Mutations in a nanobody against a YgjP-like metallopeptidase domain-containing protein

The target is the YgjP-like metallopeptidase domain-containing protein of Candidatus Nitrosarchaeum limnium.

Target sequence: MPYLGKNYDLKIMLSDYQNSILFTNNEFQVTVTRKKPSKKAIEEIYQNWLLESARKLFQNKTKKLAKKLSISQPKIIIKNLKNKWGSITANNIVTLNQNLAKAPSDVIDYVILHELCHVKIKEHDHHFWNYVKKFMPNYHDKVRWLELHSKQIV

Starting nanobody, numbered sequentially: EVQLVESGGGLVQAGGFLRLSCELRGSFFDYFAMAWFRQAPGKEREFVAGMTGSGKSKEFVKGRFTISRDNAKSTVYLQMSSLKPEDTAIYFCARLGPLGYGYSEESFAYWGRGTQVTVSS

This is the structural model for those sequences.
């Protein structure tokens, strides 16, 4: 099960109480009330955890990066976007792909930084990329990581 | 400002060869996937070949079409061999959007004007 750029083992346990999931000790511990949970049921539990984890993670990173850029924190929407890691509207509403939570922390920072830079510079011209580079000189490495690993984390 | 400048299209006999070229101007090339798409008359545009910034390729027309790139020239190529009349189409060069992934048409933000390839029997 991928999270923050690593793939972790899954441990399935039984409980009399309710379904739950915990990420601890470098593994996902999924507790189920049924002895033979389907693969689809396990995947749904993991995806719900991933979405909730992404909400907390992306909002915190967006707050820190917005402060660094001296801009107001935009509204963040988290979705399972098709063929994109993120987007921004003309009204500065940022949408981020929930599967981005599977990428390394610094790659997540790049995607969020990219969208926040659009608050100041709308076009992907040399001004935009120089602005991104000002805050993340090694952004090319993050772009490369996404390109190489996108199939594994979508 | 961002421009994809295509060349190498034309009329060719079946069994022949063509090499398409596409130069990216006005943006960064090195770490972005490049792709070729084609559109035959009355059909939807379809993926032909793609190459990641690191050089990993994917080709739909195995054995006949080969994609390559030259990062120093900011240029991607499509080597077309054993051409058939069914390869007749407008061929488009595209670069992956800044936050796009995969080889779906929607992932690509910058497109060339297209170049006509016509294969006669």
């Amino acid at each position: 099960m991928p999270y923050l750029g690593k793939n972790y083992d899954l441990k399935i346990m039984l409980s009399d109480y309710q379904n739950s999931i915990l990420f601890t000790n470098n593994e996902f511990q999924v507790t189920v009330t049924r002895k033979k949970p389907s693969k689809k049921a396990i995947e749904e539990i993991y995806q719900n955890w991933l979405l909730e984890s992404a909400r907390k993670l992306f909002q915190n990173k967006t707050k820190k990066l917005a402060k660094k850029l001296s801009i107001s924190q935009p509204k963040i929407i988290i979705k399972n976007l098709k063929n994109k890691w993120g987007s921004i509207t003309a009204n500065n509403i940022v949408t981020l792909n929930q599967n981005l939570a599977k990428a390394p922390s610094d790659v997540i920072d790049y995607v969020i930084l990219h969208e926040l830079c659009h608050v100041k510079i709308k076009e992907h011209d040399h001004h935009f990329w120089n602005y991104v580079k000002k805050f993340m000189p090694n952004y090319h490495d993050k772009v490369r990581w996404l390109e190489l690993h996108s199939k594994q984390i979508v | 400002e961002v421009q994809l400048v295509e060349s190498g299209g034309g009329l060719v006999q079946a069994g022949g060869f063509l090499r398409l070229s596409c130069e990216l101007r006005g943006s960064f090339f090195d770490y972005f996937a490049m792709a070729w798409f084609r559109q035959a008359p009355g059909k939807e545009r379809e993926f032909v070949a793609g190459m990641t910034g690191s050089g990993k390729s994917k080709e739909f027309v195995k054995g006949r079409f080969t994609i390559s790139r030259d990062n120093a020239k900011s240029t991607v190529y499509l080597q077309m061999s054993s051409l058939k009349p069914e390869d007749t189409a407008i061929y488009f060069c595209a670069r992956l959007g800044p936050l796009g992934y995969g080889y779906s048409e929607e992932s690509f933000a910058y497109w060339g004007r297209g170049t006509q390839v016509t294969v006669s029997s």

None of these nanobodies has been made or assayed; all structures and outcomes are computed.

1. The first mutant combines L99V, Y101V and S107G in CDR3. Binder L99 packs against target G86, Y110, V111, H114 and E115, binder Y101 against target N83, K84, W85, S150 and V154, and binder S107 grazes target N83. The combination is notable because it is predicted to impair binding, so the starting design remains the running best. No reliable pose emerges. Valine may be too short for either packing site, but the three effects cannot be separated.

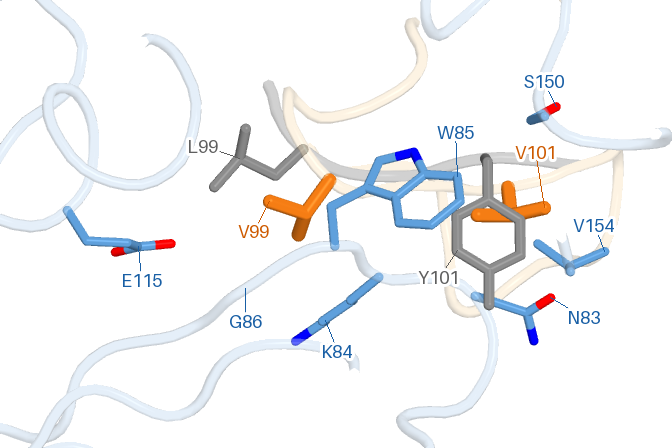
Y101V and L99V overlaid on the earlier pose near target N83, W85, E115 and V154, with old side chains gray, new ones orange and target residues blue. In every panel, a dashed line is a polar contact in that particular model; the text follows the consensus of the predictions, so the two can differ.

2. L99Y alone replaces the leucine that lies against target V111 and H114 and shares a backbone hydrogen bond with target W85. The expectation is that it weakens binding. The mutant cannot be placed with confidence; a phenol ring is plausibly too bulky for this site.

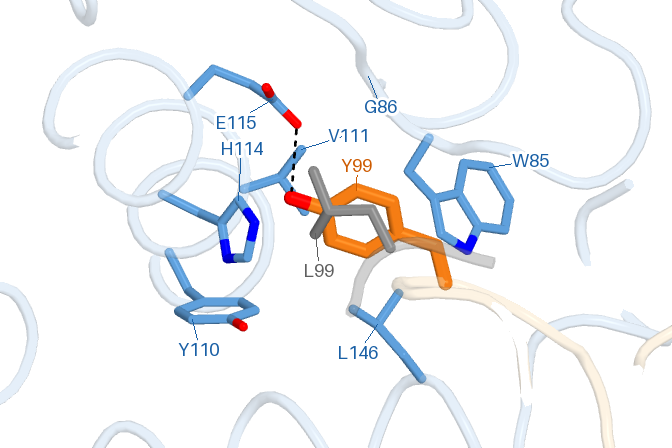
L99Y among target W85, G86, Y110, V111, H114 and E115.

3. S107Q lengthens a CDR3 residue that only brushes target N83. This mutant is predicted to associate less readily than the running best. Its pose is uncertain, and the serine's marginal contact does not explain the loss.

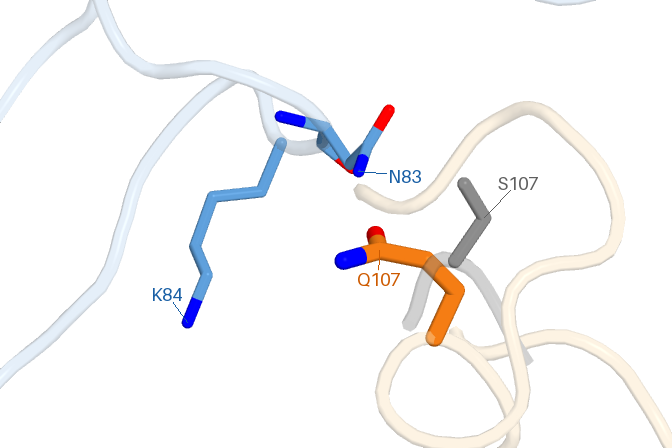
S107Q beside target N83 and K84.

4. Y31H changes the CDR1 tyrosine that rests on target H140. The mutation merits attention because it impairs modelled binding. No dependable contacts can be assigned, but the smaller, more polar histidine may offer too little hydrophobic surface.

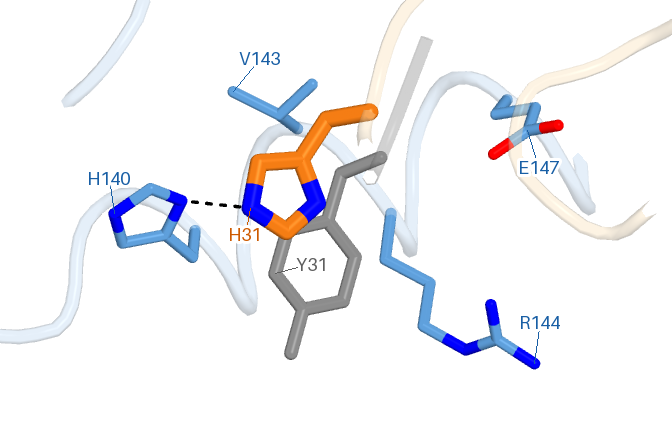
Y31H with target H140, V143, R144 and E147.

5. F32L, L99G and Y101W are made together. Binder F32, in CDR1, contacts target W129 and V143, while the two CDR3 residues both engage target W85. Binding is expected to weaken. The complex is poorly defined. Loss of the leucine side chain at 99 is a plausible cause, although either aromatic replacement could contribute.

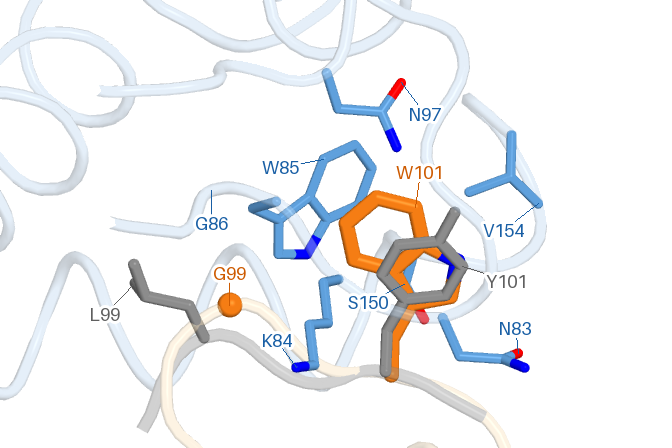
Y101W and L99G overlaid on the earlier pose near target N83, W85, G86 and V154.

6. L99Y, Y101F and E106D alter the same two CDR3 packing residues and a glutamate that skims target N83 and K84. The mutant is computed to associate less readily than the running best. It has no convincing pose. L99Y is unfavorable alone and could account for the result, leaving the other two mutations unjudged.

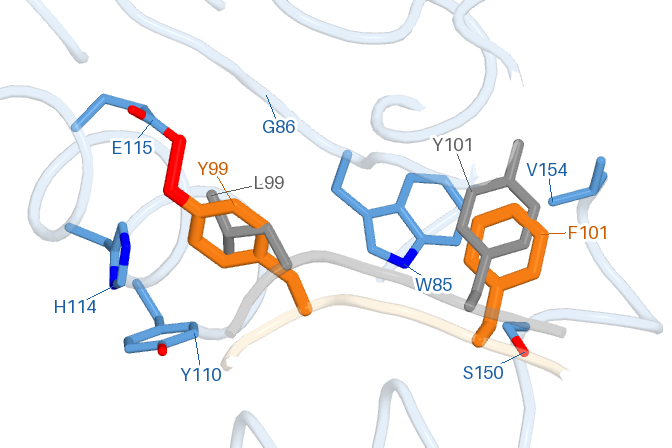
L99Y and Y101F with target W85, Y110, H114, S150 and V154.

7. G100T adds a side chain where CDR3 lightly touches target N83 and K84. It is of interest because predicted binding hardly moves, and it is not retained. The threonine packs against both residues, but binder Y101 loses hydrogen bonds to target N97 and the L81 backbone, and binder K58 approaches the like-charged target K151. Gains and losses may cancel.

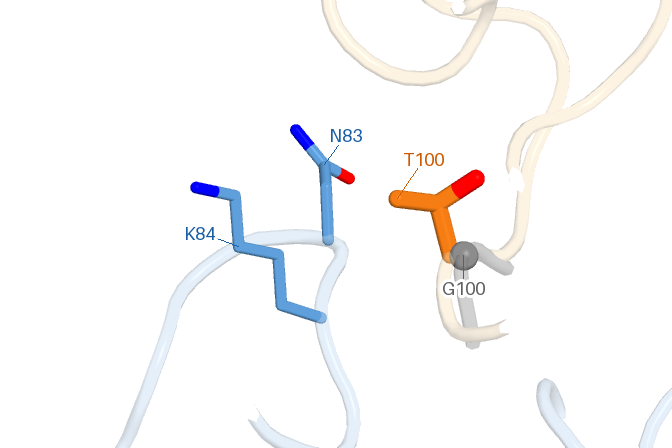
G100T beside target N83 and K84.

8. Y101G removes the ring that lies against target N83, K84, W85, S150 and V154, along with its hydrogen-bonding hydroxyl. The prediction is that it weakens binding. No clear pose results, probably because glycine leaves a broad surface uncovered and loosens the loop.

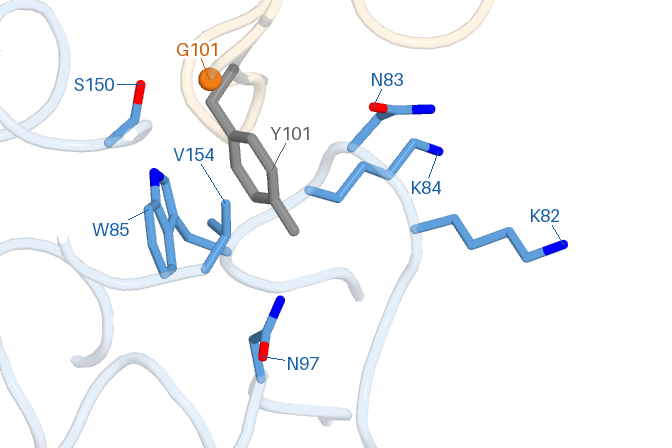
Y101G overlaid on the earlier pose near target N83, K84, W85, N97, S150 and V154.

9. P98L replaces the CDR3 proline that meets target H114, H124 and W129. The mutant is modelled as associating less readily than the running best. Its placement is unreliable; leucine may fit poorly among these rings or disturb the backbone leading into binder L99.

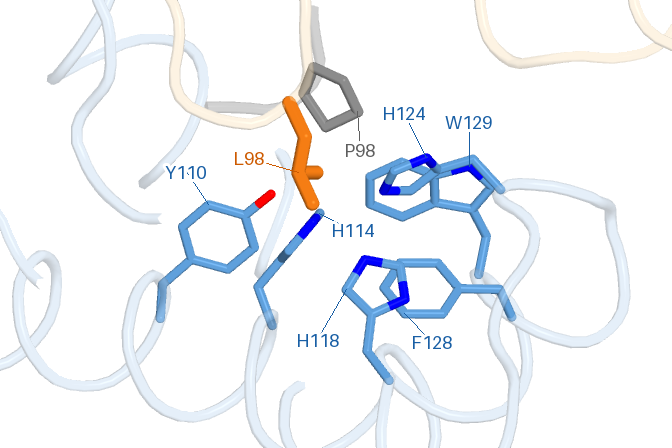
P98L overlaid on the earlier pose near target H114, H118, H124, F128 and W129.

10. L99Q puts an amide where leucine contacts target Y110, V111, H114 and E115. It is informative because it is predicted to impair binding. The new contacts cannot be trusted, but glutamine is close to leucine in size, which suggests that the site needs hydrophobic character as well as fit.

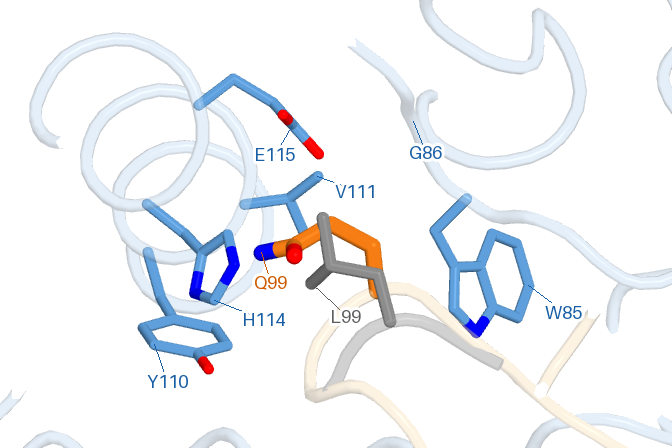
L99Q among target W85, G86, Y110, V111, H114 and E115.

11. G97S, again made in the starting design, changes a CDR3 glycine with no persistent target contact. It is expected to strengthen binding, and the mutant becomes the running best. Serine makes no lasting contact either, so the interface does not explain the gain. It might restrict the loop's flexibility.

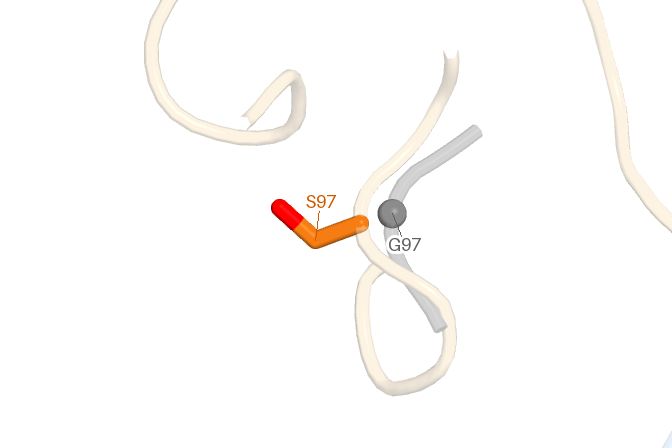
G97S, with no target residue near enough to draw.

12. P98A removes the proline ring that sits against target H114, H124 and W129. The mutant is predicted to associate far less readily than the running best and is discarded. No credible pose remains. Lost packing or altered backbone preferences may contribute, although the size of the drop is unexplained.

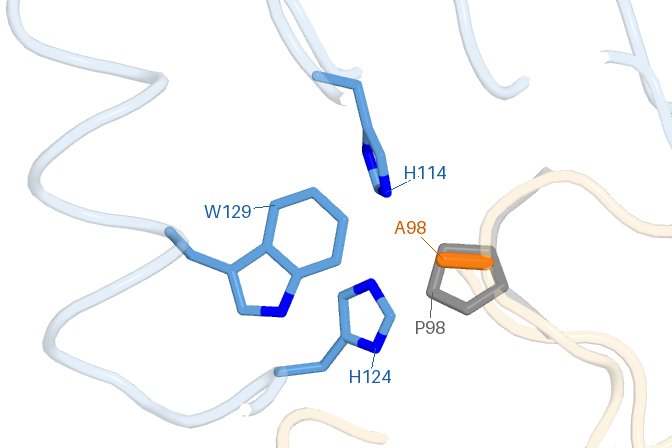
P98A with target H114, H124 and W129.

13. S27A deletes a CDR1 hydroxyl; in the running best, this serine hydrogen-bonds to target W129 and the H124 backbone. The mutation deserves note because it impairs computed binding, and serine stays. Alanine holds no steady contact, and neighboring binder F28 loses its packing against target H126, suggesting that the hydroxyl helps position CDR1.

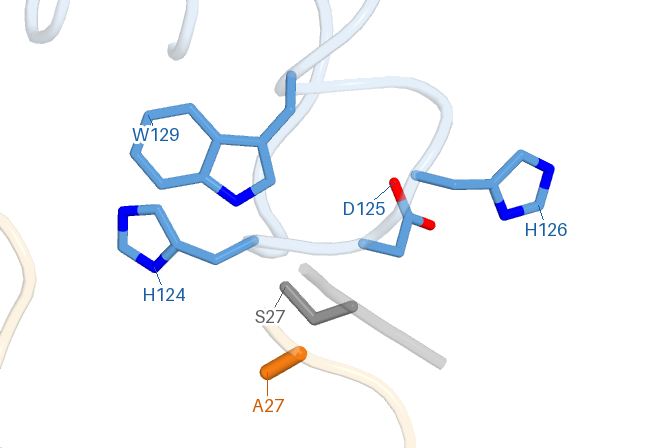
S27A with target H124, D125, H126 and W129.

14. Y101F alone removes the hydroxyl from the CDR3 tyrosine that hydrogen-bonds to target N97 and the L81 backbone. The expectation is that it strengthens binding, and it joins G97S in the running best. Both bonds disappear, but phenylalanine keeps the ring's packing and the backbone hydrogen bond with target N83, and also contacts target K82. The ring appears to be what matters; the hydroxyl's bonds may not repay the cost of removing it from water.

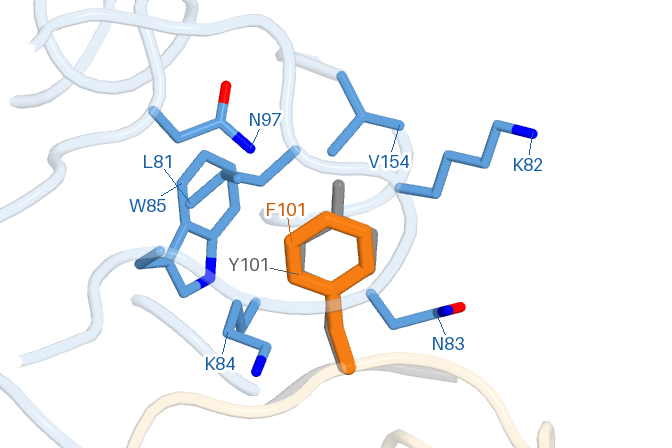
Y101F among target L81, K82, N83, K84, W85, N97 and V154.

15. A109D introduces a carboxylate at a CDR3 position with no stable target contact. The mutant is predicted to associate more readily than the running best and replaces it. Aspartate hydrogen-bonds to target H124, while binder Y110 loses its bond to that residue. A charged acceptor is probably the better partner for the histidine.

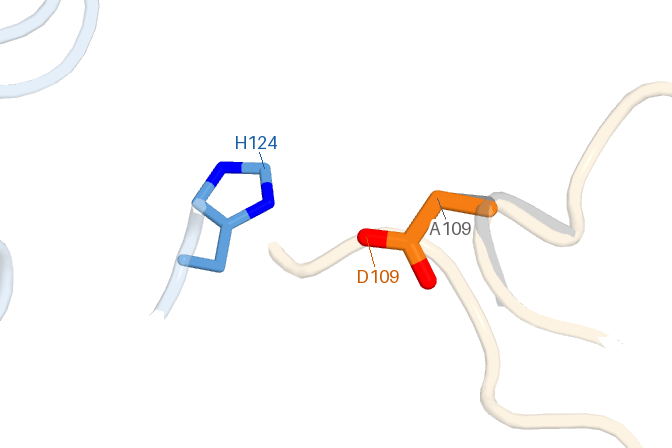
A109D beside target H124.

16. Y31L in CDR1 is combined with P98G and S104H in CDR3. Beforehand, the tyrosine rests on target H140, the proline meets target H114, H124 and W129, and the serine hydrogen-bonds to target N83. The combination is noteworthy because it improves modelled binding, and all three mutations are kept. Binder L31 now contacts target Y139, H140 and V143, binder G98 only grazes target H114 and H124, and binder H104 packs against target N83. Elsewhere, binder S27, S54 and D109 gain packing against target D125, R144 and H124, respectively. Binder S27 loses its bond to target W129, and binder L99 its contact with target Y110. Leucine's wider coverage of the helix may help, and glycine may permit a backbone shape unavailable to alanine or leucine at 98, but no single mutation can be credited.

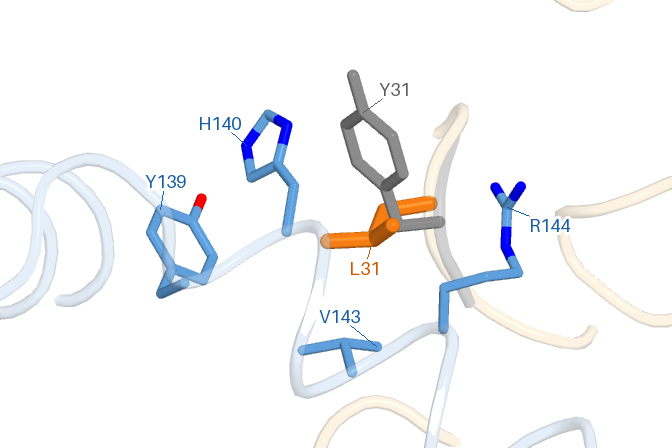
Y31L with target Y139, H140, V143 and R144.

The best design overall is mutant 16, carrying Y31L, G97S, P98G, Y101F, S104H and A109D. It is predicted to bind far better than the starting nanobody, with a confidently modelled interface.

Final sequence: EVQLVESGGGLVQAGGFLRLSCELRGSFFDLFAMAWFRQAPGKEREFVAGMTGSGKSKEFVKGRFTISRDNAKSTVYLQMSSLKPEDTAIYFCARLSGLGFGYHEESFDYWGRGTQVTVSS

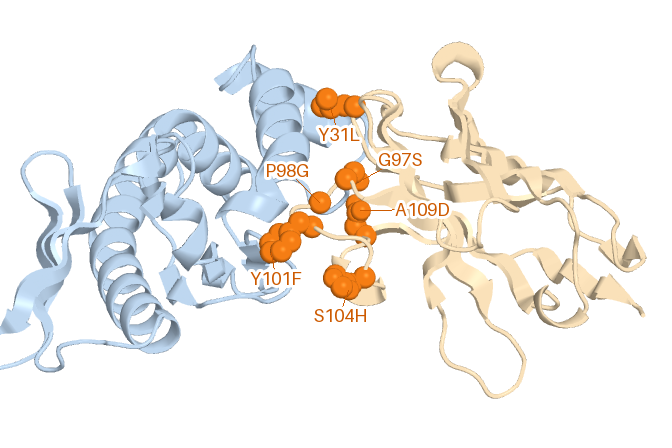
The final complex, with the target pale blue, the binder pale orange and side chains that differ from the start as orange spheres.

The predictions favor a binder anchored by two hydrophobic CDR3 residues, each also held by a backbone hydrogen bond. Position 99 prefers leucine, against target V111, H114 and E115, and position 101 prefers phenylalanine, against the target's K82–W85 loop and V154. Around target H124, hydrogen-bonding side chains are favored: serine at binder 27 and aspartate at 109. Serine is also preferred to glycine at 97, without steady contact. In the final model, binder F28, L31 and F32 cover the target helices bearing W129 and V143, and CDR2 hydrogen-bonds to target E147. Binder L31, G98 and H104 are supported only as a set. The predictions disfavor tyrosine or glutamine at 99, loss of the ring at 101, alanine or leucine at 98, histidine at 31, alanine at 27 and glutamine at 107.